Q: The target is a putative periplasmic component (LptA family) of the Campylobacter lipooligosaccharide transport system.

Target sequence: MARLVLAFLFCLSILHCNKLEITADVFHGDENKLVNVLSGNVIVKKQRDTLRANTLTIFTDKNKNAIKYIASGNVSFEIFLKDKFYKGRAAEFIYDVKSDTYELNKRAYIQENNTERRLYGDKIMVNNKAQTYTVFGESKENKPARFIFKLDNDFK

Starting minibinder sequence: NRKPITVKFDPETGIIDIDFFELPKEEAEAIALVFVYLMLIKNGLEDSENFKKVAKLLKDEYGIKSEEEAEEFLEEFEEEQQ

A model of the two together, with the target as the first chain:
């Protein structure tokens, strides 16, 4: 059984345009609904960033530009942000291109690599434009969000 | 209030652990540091290495420079919660 490999080349007219590489077992597109679904061992790579999931759904506009990404099923990632590496996981990861917002849903976890800084929540929302992180516990199950960090002088 | 904020501190490792239900990450960090700072003052530990570290972080990252400012920070936070 052959793996379906899709390479997505993004246009050079976008200031943040970098080659986005996606591999998956199955690709299923619907041009009428402006959606593409990749299933099975999904791996998304962009430079040093990696995301893994069982399923990736890509919503596009009429010009075939991606507007929203939804990764689901055992989502894990390793990203380089502001000169630091982060590792994380969740049941679901959402990126909205227009708002430049990220959302991690259900059993969300982020750790700064090689540090004690760990963030746990039912939801973690990141707004890159506002440069804010909001973390939510699961109130109905009385499961708080948690932030763990070490008291040291490298806190710059 | 309905959902408490719990702060735990291990003085041997320097690890701070805060539980909360809905906060910006930076606000959770600031609250945790203020709790540890005030706890160390209350226990007479102003000469400890942990106190020096937390005092420096509060000053450098949050502009909180005294016990009075730390207490005002918590009062303002509690007013925001109602």
């Amino acid at each position: 059984m052959a793996r379906l490999v899709l390479a997505f080349l993004f246009c050079l007219s976008i200031l943040h345009c970098n080659k986005l590489e996606i591999t998956a077992d199955v690709f299923h597109g619907d041009e009428n609904k402006l959606v593409n679904v990749l299933s099975g061992n999904v791996i998304v790579k962009k430079q040093r960033d990696t995301l893994r999931a069982n399923t990736l759904t890509i919503f596009t506009d009429k010009n075939k530009n991606a507007i929203k990404y939804i990764a689901s099923g055992n989502v894990s990632f390793e990203i380089f942000l502001k000169d630091k590496f982060y590792k994380g996981r969740a049941a679901e990861f959402i990126y909205d291109v227009k708002s430049d917002t990220y959302e991690l849903n259900k059993r969300a976890y982020i750790q700064e690599n090689n540090t004690e800084r760990r963030l746990y929540g039912d939801k973690i929302m990141v707004n890159n434009k506002a440069q804010t992180y909001t973390v939510f516990g699961e109130s109905k199950e009385n499961k708080p969000a948690r932030f763990i960090f070490k008291l040291d002088n490298d806190f710059k | 209030n309905r959902k408490p904020i719990t702060v735990k501190f291990d003085p041997e490792t320097g690890i701070i652990d805060i539980d909360f239900f809905e906060l910006p990450k930076e606000e959770a960090e600031a609250i945790a540091l203020v709790f540890v700072y005030l706890m160390l003052i209350k226990n007479g530990l102003e000469d400890s290495e942990n106190f020096k570290k937390v005092a420096k972080l509060l000053k450098d990252e949050y502009g909180i420079k005294s016990e009075e400012e730390a207490e005002e920070f918590l009062e303002e936070f509690e007013e925001e919660q109602q």

A: All structures and binding effects discussed here are computed predictions, with no experiment to confirm them.

Q: Does tyrosine in place of Ala32, in the binder's first helix, improve affinity?

A: No, predicted affinity is far poorer. Ala32 rests against target Phe149, whereas the tyrosine variant has no reliably modelled binding position. There is probably no room for a large ring, so alanine stays.

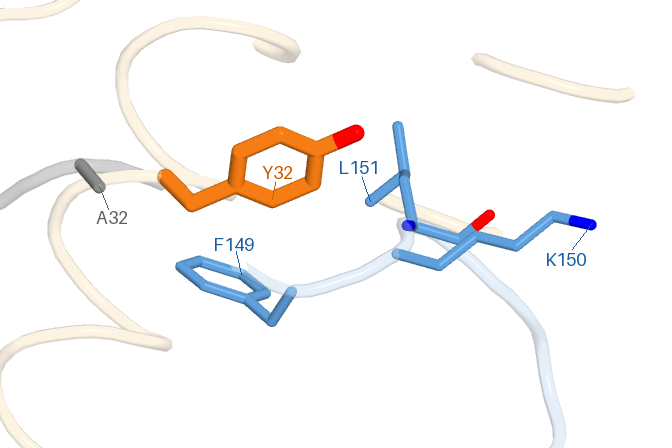
Tyrosine in place of Ala32, overlaid on the parent's pose near target Phe149 and Leu151, with the old side chain gray, the new orange and target residues blue. The close-ups each come from a single predicted structure, whose polar contacts are dashed; the description keeps to bonds found in a majority of the models.

Q: Does lysine in place of Phe20, in the second strand, favour or disfavour binding?

A: It strongly disfavours predicted binding and is rejected. Phe20 contacts target Val135, Ala145 and Arg146, with a backbone hydrogen bond to Ala145. With lysine, the binder's placement becomes uncertain, plausibly because a charge replaces a ring in a largely nonpolar spot.

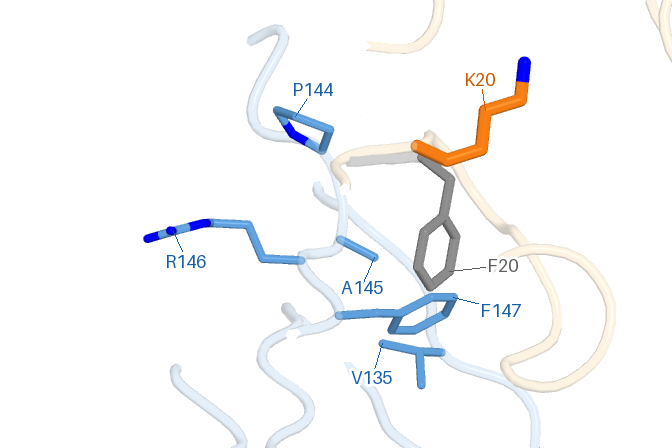
Lysine in place of Phe20, near target Val135, Ala145 and Arg146.

Q: Is binding up, down or flat with tryptophan in place of Glu29, in the first helix?

A: Sharply down in the prediction, so glutamate stays. Both side chains touch target Phe147, Phe149 and Phe155, but tryptophan loses the salt bridge to Arg117. Target Arg146 also loses its bridge to binder Asp19 and its contact with Phe20, while gaining packing from Asp17. Lost charge pairing and added bulk may both contribute.

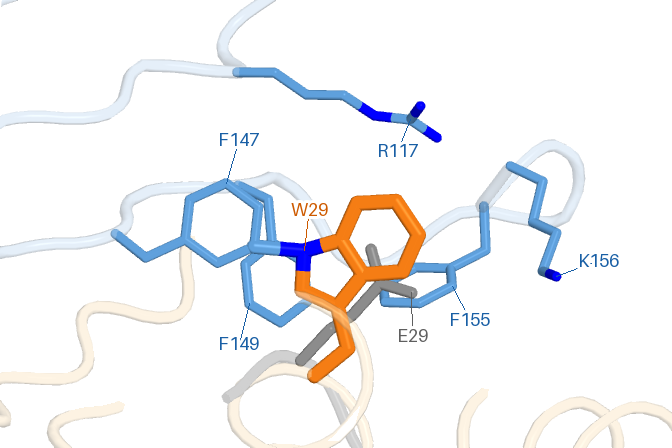
Tryptophan in place of Glu29, near target Arg117, Phe147, Phe149 and Phe155.

Q: Is glutamine in place of Asp19, in the second strand, worth pursuing?

A: Yes, it is predicted to bind better, and this variant becomes the parent sequence. Aspartate touches target Pro144 and forms a salt bridge with Arg146; glutamine gives up the bridge and lies against both. The longer, neutral side chain may fit this surface better.

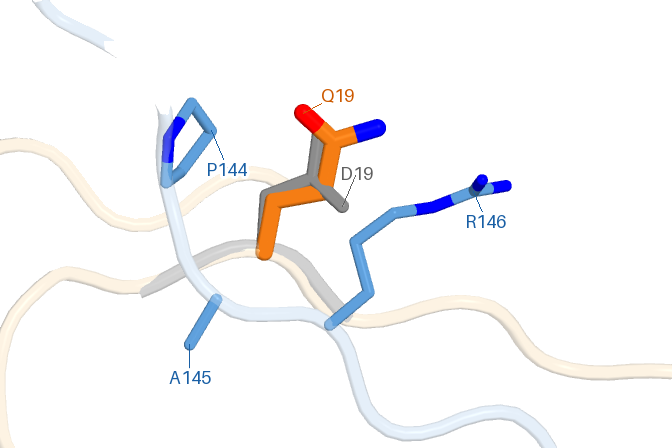
Glutamine in place of Asp19, near target Pro144 and Arg146.

Q: Does valine in place of neighbouring Ile18 give better affinity than the parent sequence has?

A: No, computed affinity is poorer. Both residues make a backbone hydrogen bond with target Phe147 and pack against it, so the contacts leave the drop unexplained. Valine, one carbon smaller, may fill the space less well.

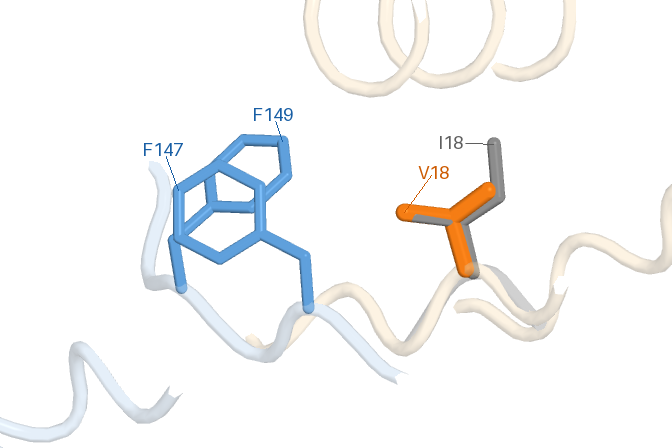
Valine in place of Ile18, near target Phe147 and Phe149.

Q: Does asparagine in place of Lys53, in the second helix, help or hurt binding?

A: Neither, as modelled, so lysine stays. It contacts target Leu151 and forms a salt bridge with Asp152, while asparagine only grazes them. That bridge appears dispensable.

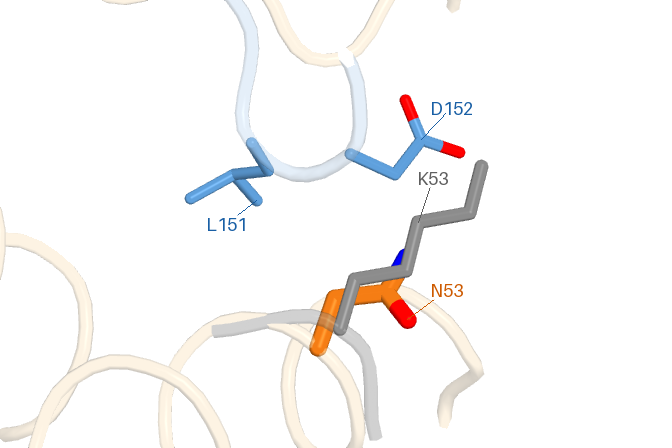
Asparagine in place of Lys53, near target Leu151 and Asp152.

Q: Which way does binding move with asparagine in place of Lys3, in a binder loop?

A: The prediction is flat, and the parent sequence stands. Lysine only brushes target Ser139 and asparagine makes no lasting contact, so there seems little to lose.

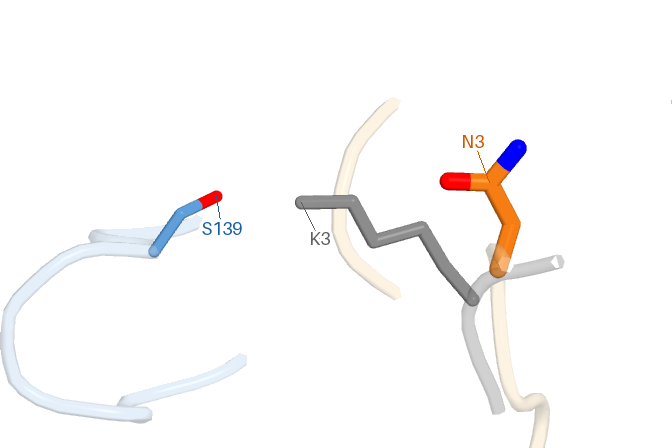
Asparagine in place of Lys3, near target Ser139.

Q: Is the variant with leucine in place of Ile18 worth taking forward?

A: No, it is expected to bind worse. The backbone bond to target Phe147 survives, but packing against that residue disappears, as does binder Lys25's contact with target Leu119. Leucine matches isoleucine in size, suggesting that the position of the branch matters.

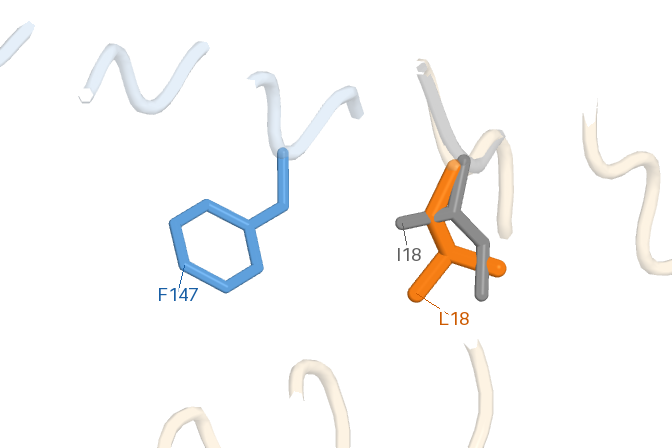
Leucine in place of Ile18, near target Phe147.

Q: Does methionine in place of Ile18 raise affinity?

A: No, modelled affinity falls, and isoleucine stays. Methionine also keeps the backbone bond to target Phe147 and loses the packing. Together, these substitutions suggest a need for both isoleucine's bulk and its branch near the backbone, a shape well suited to strands.

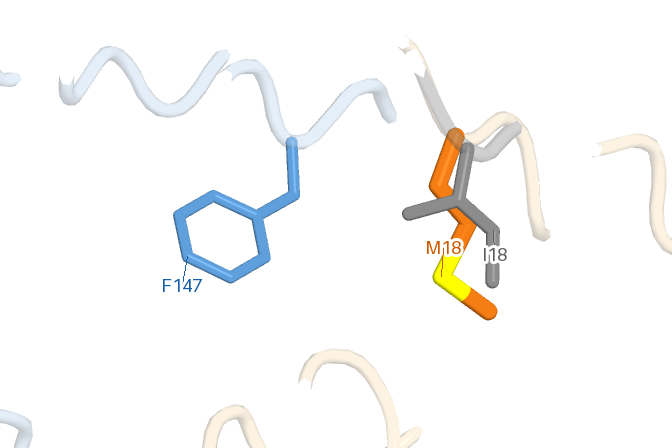
Methionine in place of Ile18, near target Phe147.

Q: Do glutamate in place of Asp17 and valine in place of Lys25 together favour or disfavour binding?

A: They favour predicted binding, and both enter the parent sequence. In the second strand, Glu17 retains the salt bridge to target Arg146 and the contact with Ile148. In the first helix, Val25 retains contacts with target Leu119, Tyr133 and Phe147 and the backbone bond to Tyr133, while removing a positive charge beside Arg117. Binder Phe20 loses its contact with target Arg146. Less repulsion could explain the gain, but neither substitution is tested alone.

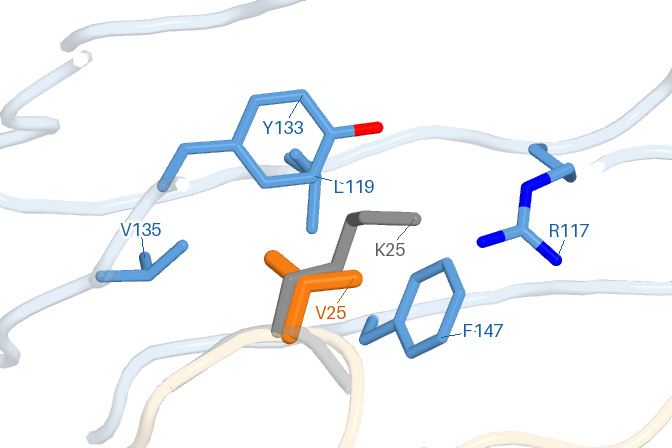
Valine in place of Lys25, near target Arg117, Leu119, Tyr133 and Phe147.

Q: Up, down or flat for tyrosine in place of Phe21 with methionine in place of Leu23?

A: Flat, by the prediction, so neither is kept. Either ring at loop position 21 lies along the target's Gly137 to Pro144 stretch, though tyrosine loses contact with Asn142. In the third strand, methionine preserves leucine's backbone bond to target Val135.

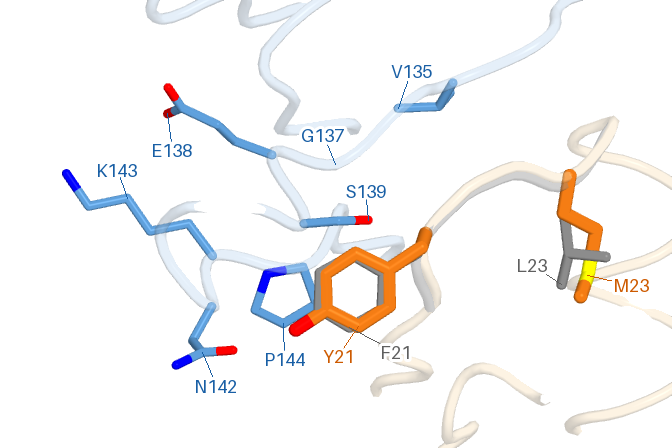
Tyrosine in place of Phe21 and methionine in place of Leu23, near target Val135, Gly137 and Pro144.

Q: Is tyrosine in place of Phe21 worth pursuing alone?

A: Not for binding, which is predicted to stay about the same. Contact with target Asn142 is again lost, while the other packing and the backbone bond to Gly137 persist. The added hydroxyl seems tolerated, and by comparison Met23 looks neutral too.

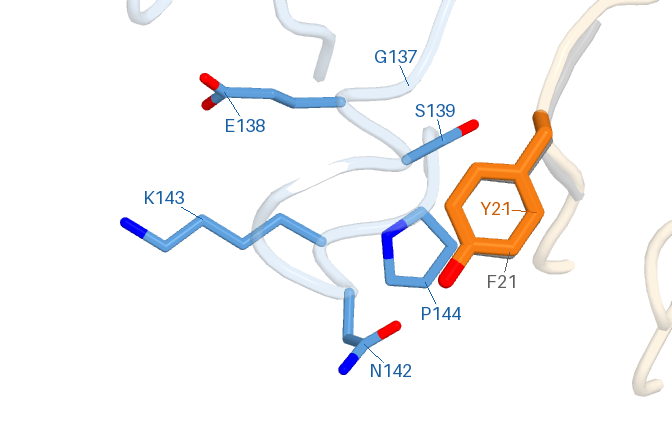
Tyrosine in place of Phe21, near target Gly137, Asn142 and Pro144.

Q: Does arginine in place of Lys56, in the second helix, give better affinity?

A: No, computed affinity is about equal, so lysine stays. The charge is conserved, and neither residue consistently touches the target in this comparison.

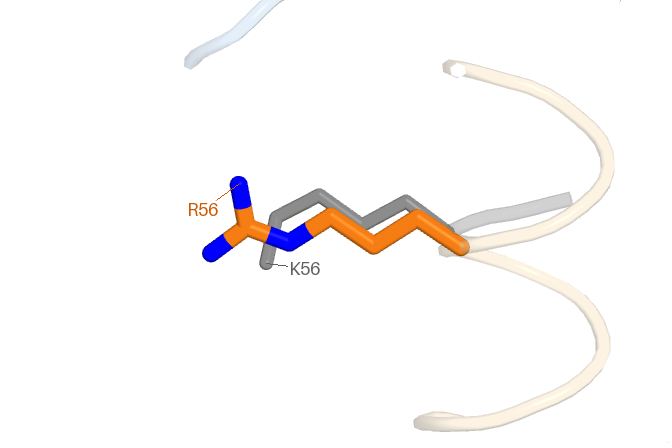
Arginine in place of Lys56, with no target residue close enough to draw.

Q: Do valine in place of Ile16 and methionine in place of Leu23 help or hinder binding?

A: Neither, as predicted, and both are set aside. In the second strand, valine keeps isoleucine's backbone bond and packing with target Phe149 and adds contact with Leu151. Position 23 still bonds to target Val135 through its backbone, which may explain its tolerance.

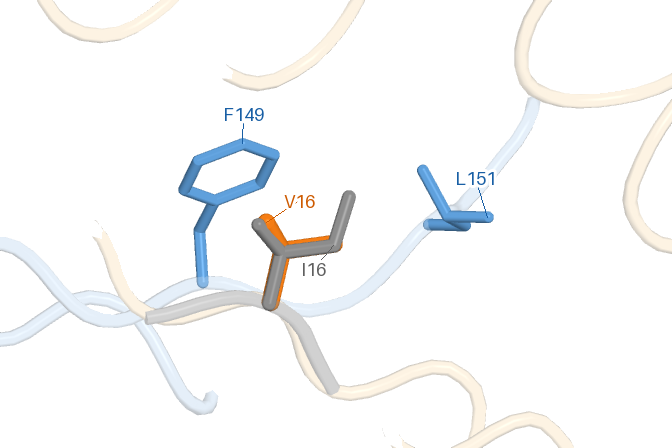
Valine in place of Ile16, near target Phe149 and Leu151.

Q: How does binding respond to valine in place of Ile16 with lysine in place of Glu49?

A: It is modelled as flat, leaving the parent sequence unchanged. Valine again adds contact with target Leu151, without evident benefit. Position 49, in the second helix, has no stable target contact with either charge.

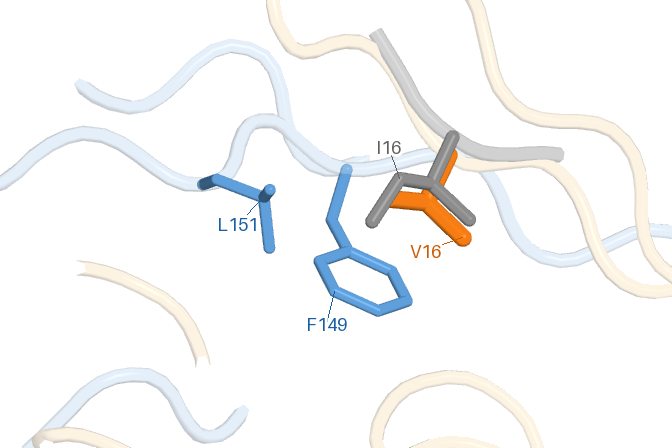
Valine in place of Ile16, beside target Phe149 and Leu151.

Q: Is valine in place of Glu17 worth pursuing?

A: Not for binding; the estimate is about the same, and glutamate stays. Valine keeps the contact with target Ile148 but loses the salt bridge to Arg146. Either that bridge adds little, or valine's preference for strands compensates.

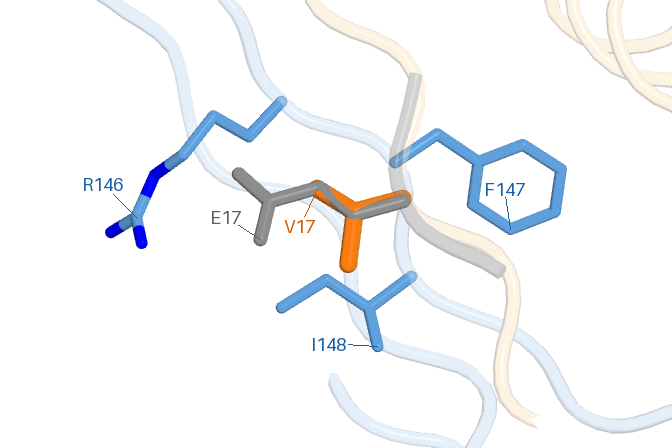
Valine in place of Glu17, near target Arg146 and Ile148.

Q: Does threonine in place of Pro24, in the third strand, improve on the parent sequence's affinity?

A: Yes, predicted affinity is better, and threonine is kept. Both residues only skim target Tyr133 and Thr134, so contacts do not explain the gain. Threonine may suit the strand better, since proline restricts the backbone and lacks an amide hydrogen.

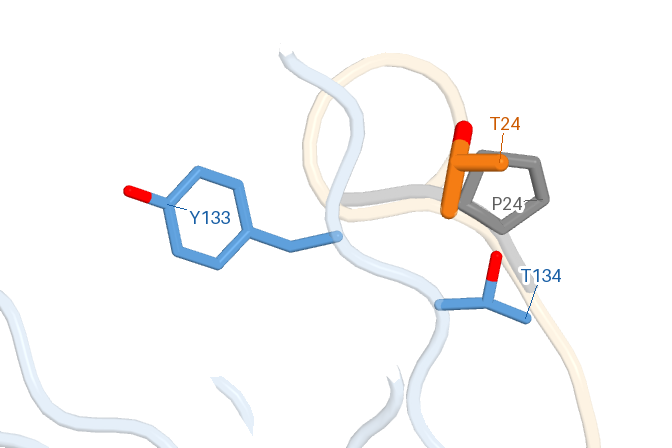
Threonine in place of Pro24, near target Tyr133 and Thr134.

Q: Which design is best overall?

A: The one carrying Glu17, Gln19, Thr24 and Val25, which is predicted to bind far better than the starting binder.

Final sequence: NRKPITVKFDPETGIIEIQFFELTVEEAEAIALVFVYLMLIKNGLEDSENFKKVAKLLKDEYGIKSEEEAEEFLEEFEEEQQ

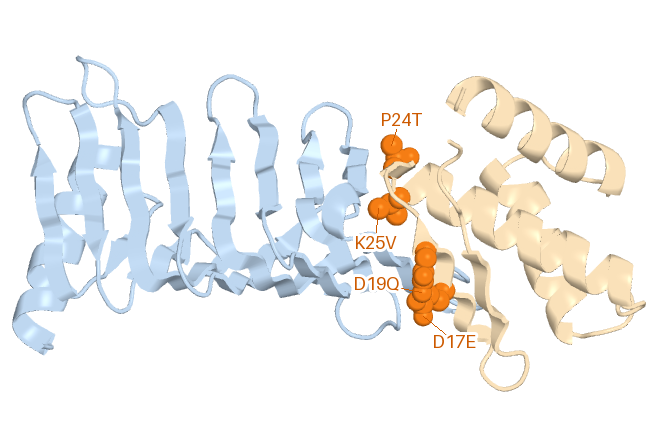
The final complex, with the target pale blue, the binder pale orange and side chains that differ from the start as orange spheres.

Q: What does this target want from a binder?

A: The predictions favour backbone pairing along two target stretches: binder positions 14, 16, 18 and 20 with Leu151, Phe149, Phe147 and Ala145, and positions 21, 23 and 25 with Gly137, Val135 and Tyr133.

Among binder side chains, they favour isoleucine at 18, phenylalanine at 20, a small residue at 32 and glutamate at 29, facing target Arg117. They also prefer glutamine at 19, threonine over proline at 24 and, as a pair, glutamate at 17 with nonpolar valine at 25. Either phenylalanine or tyrosine serves at 21, and the salt bridges from 17 and 53 appear replaceable.

The predictions argue against large rings at 29 or 32, lysine at 20, and even conservative substitutions at 18.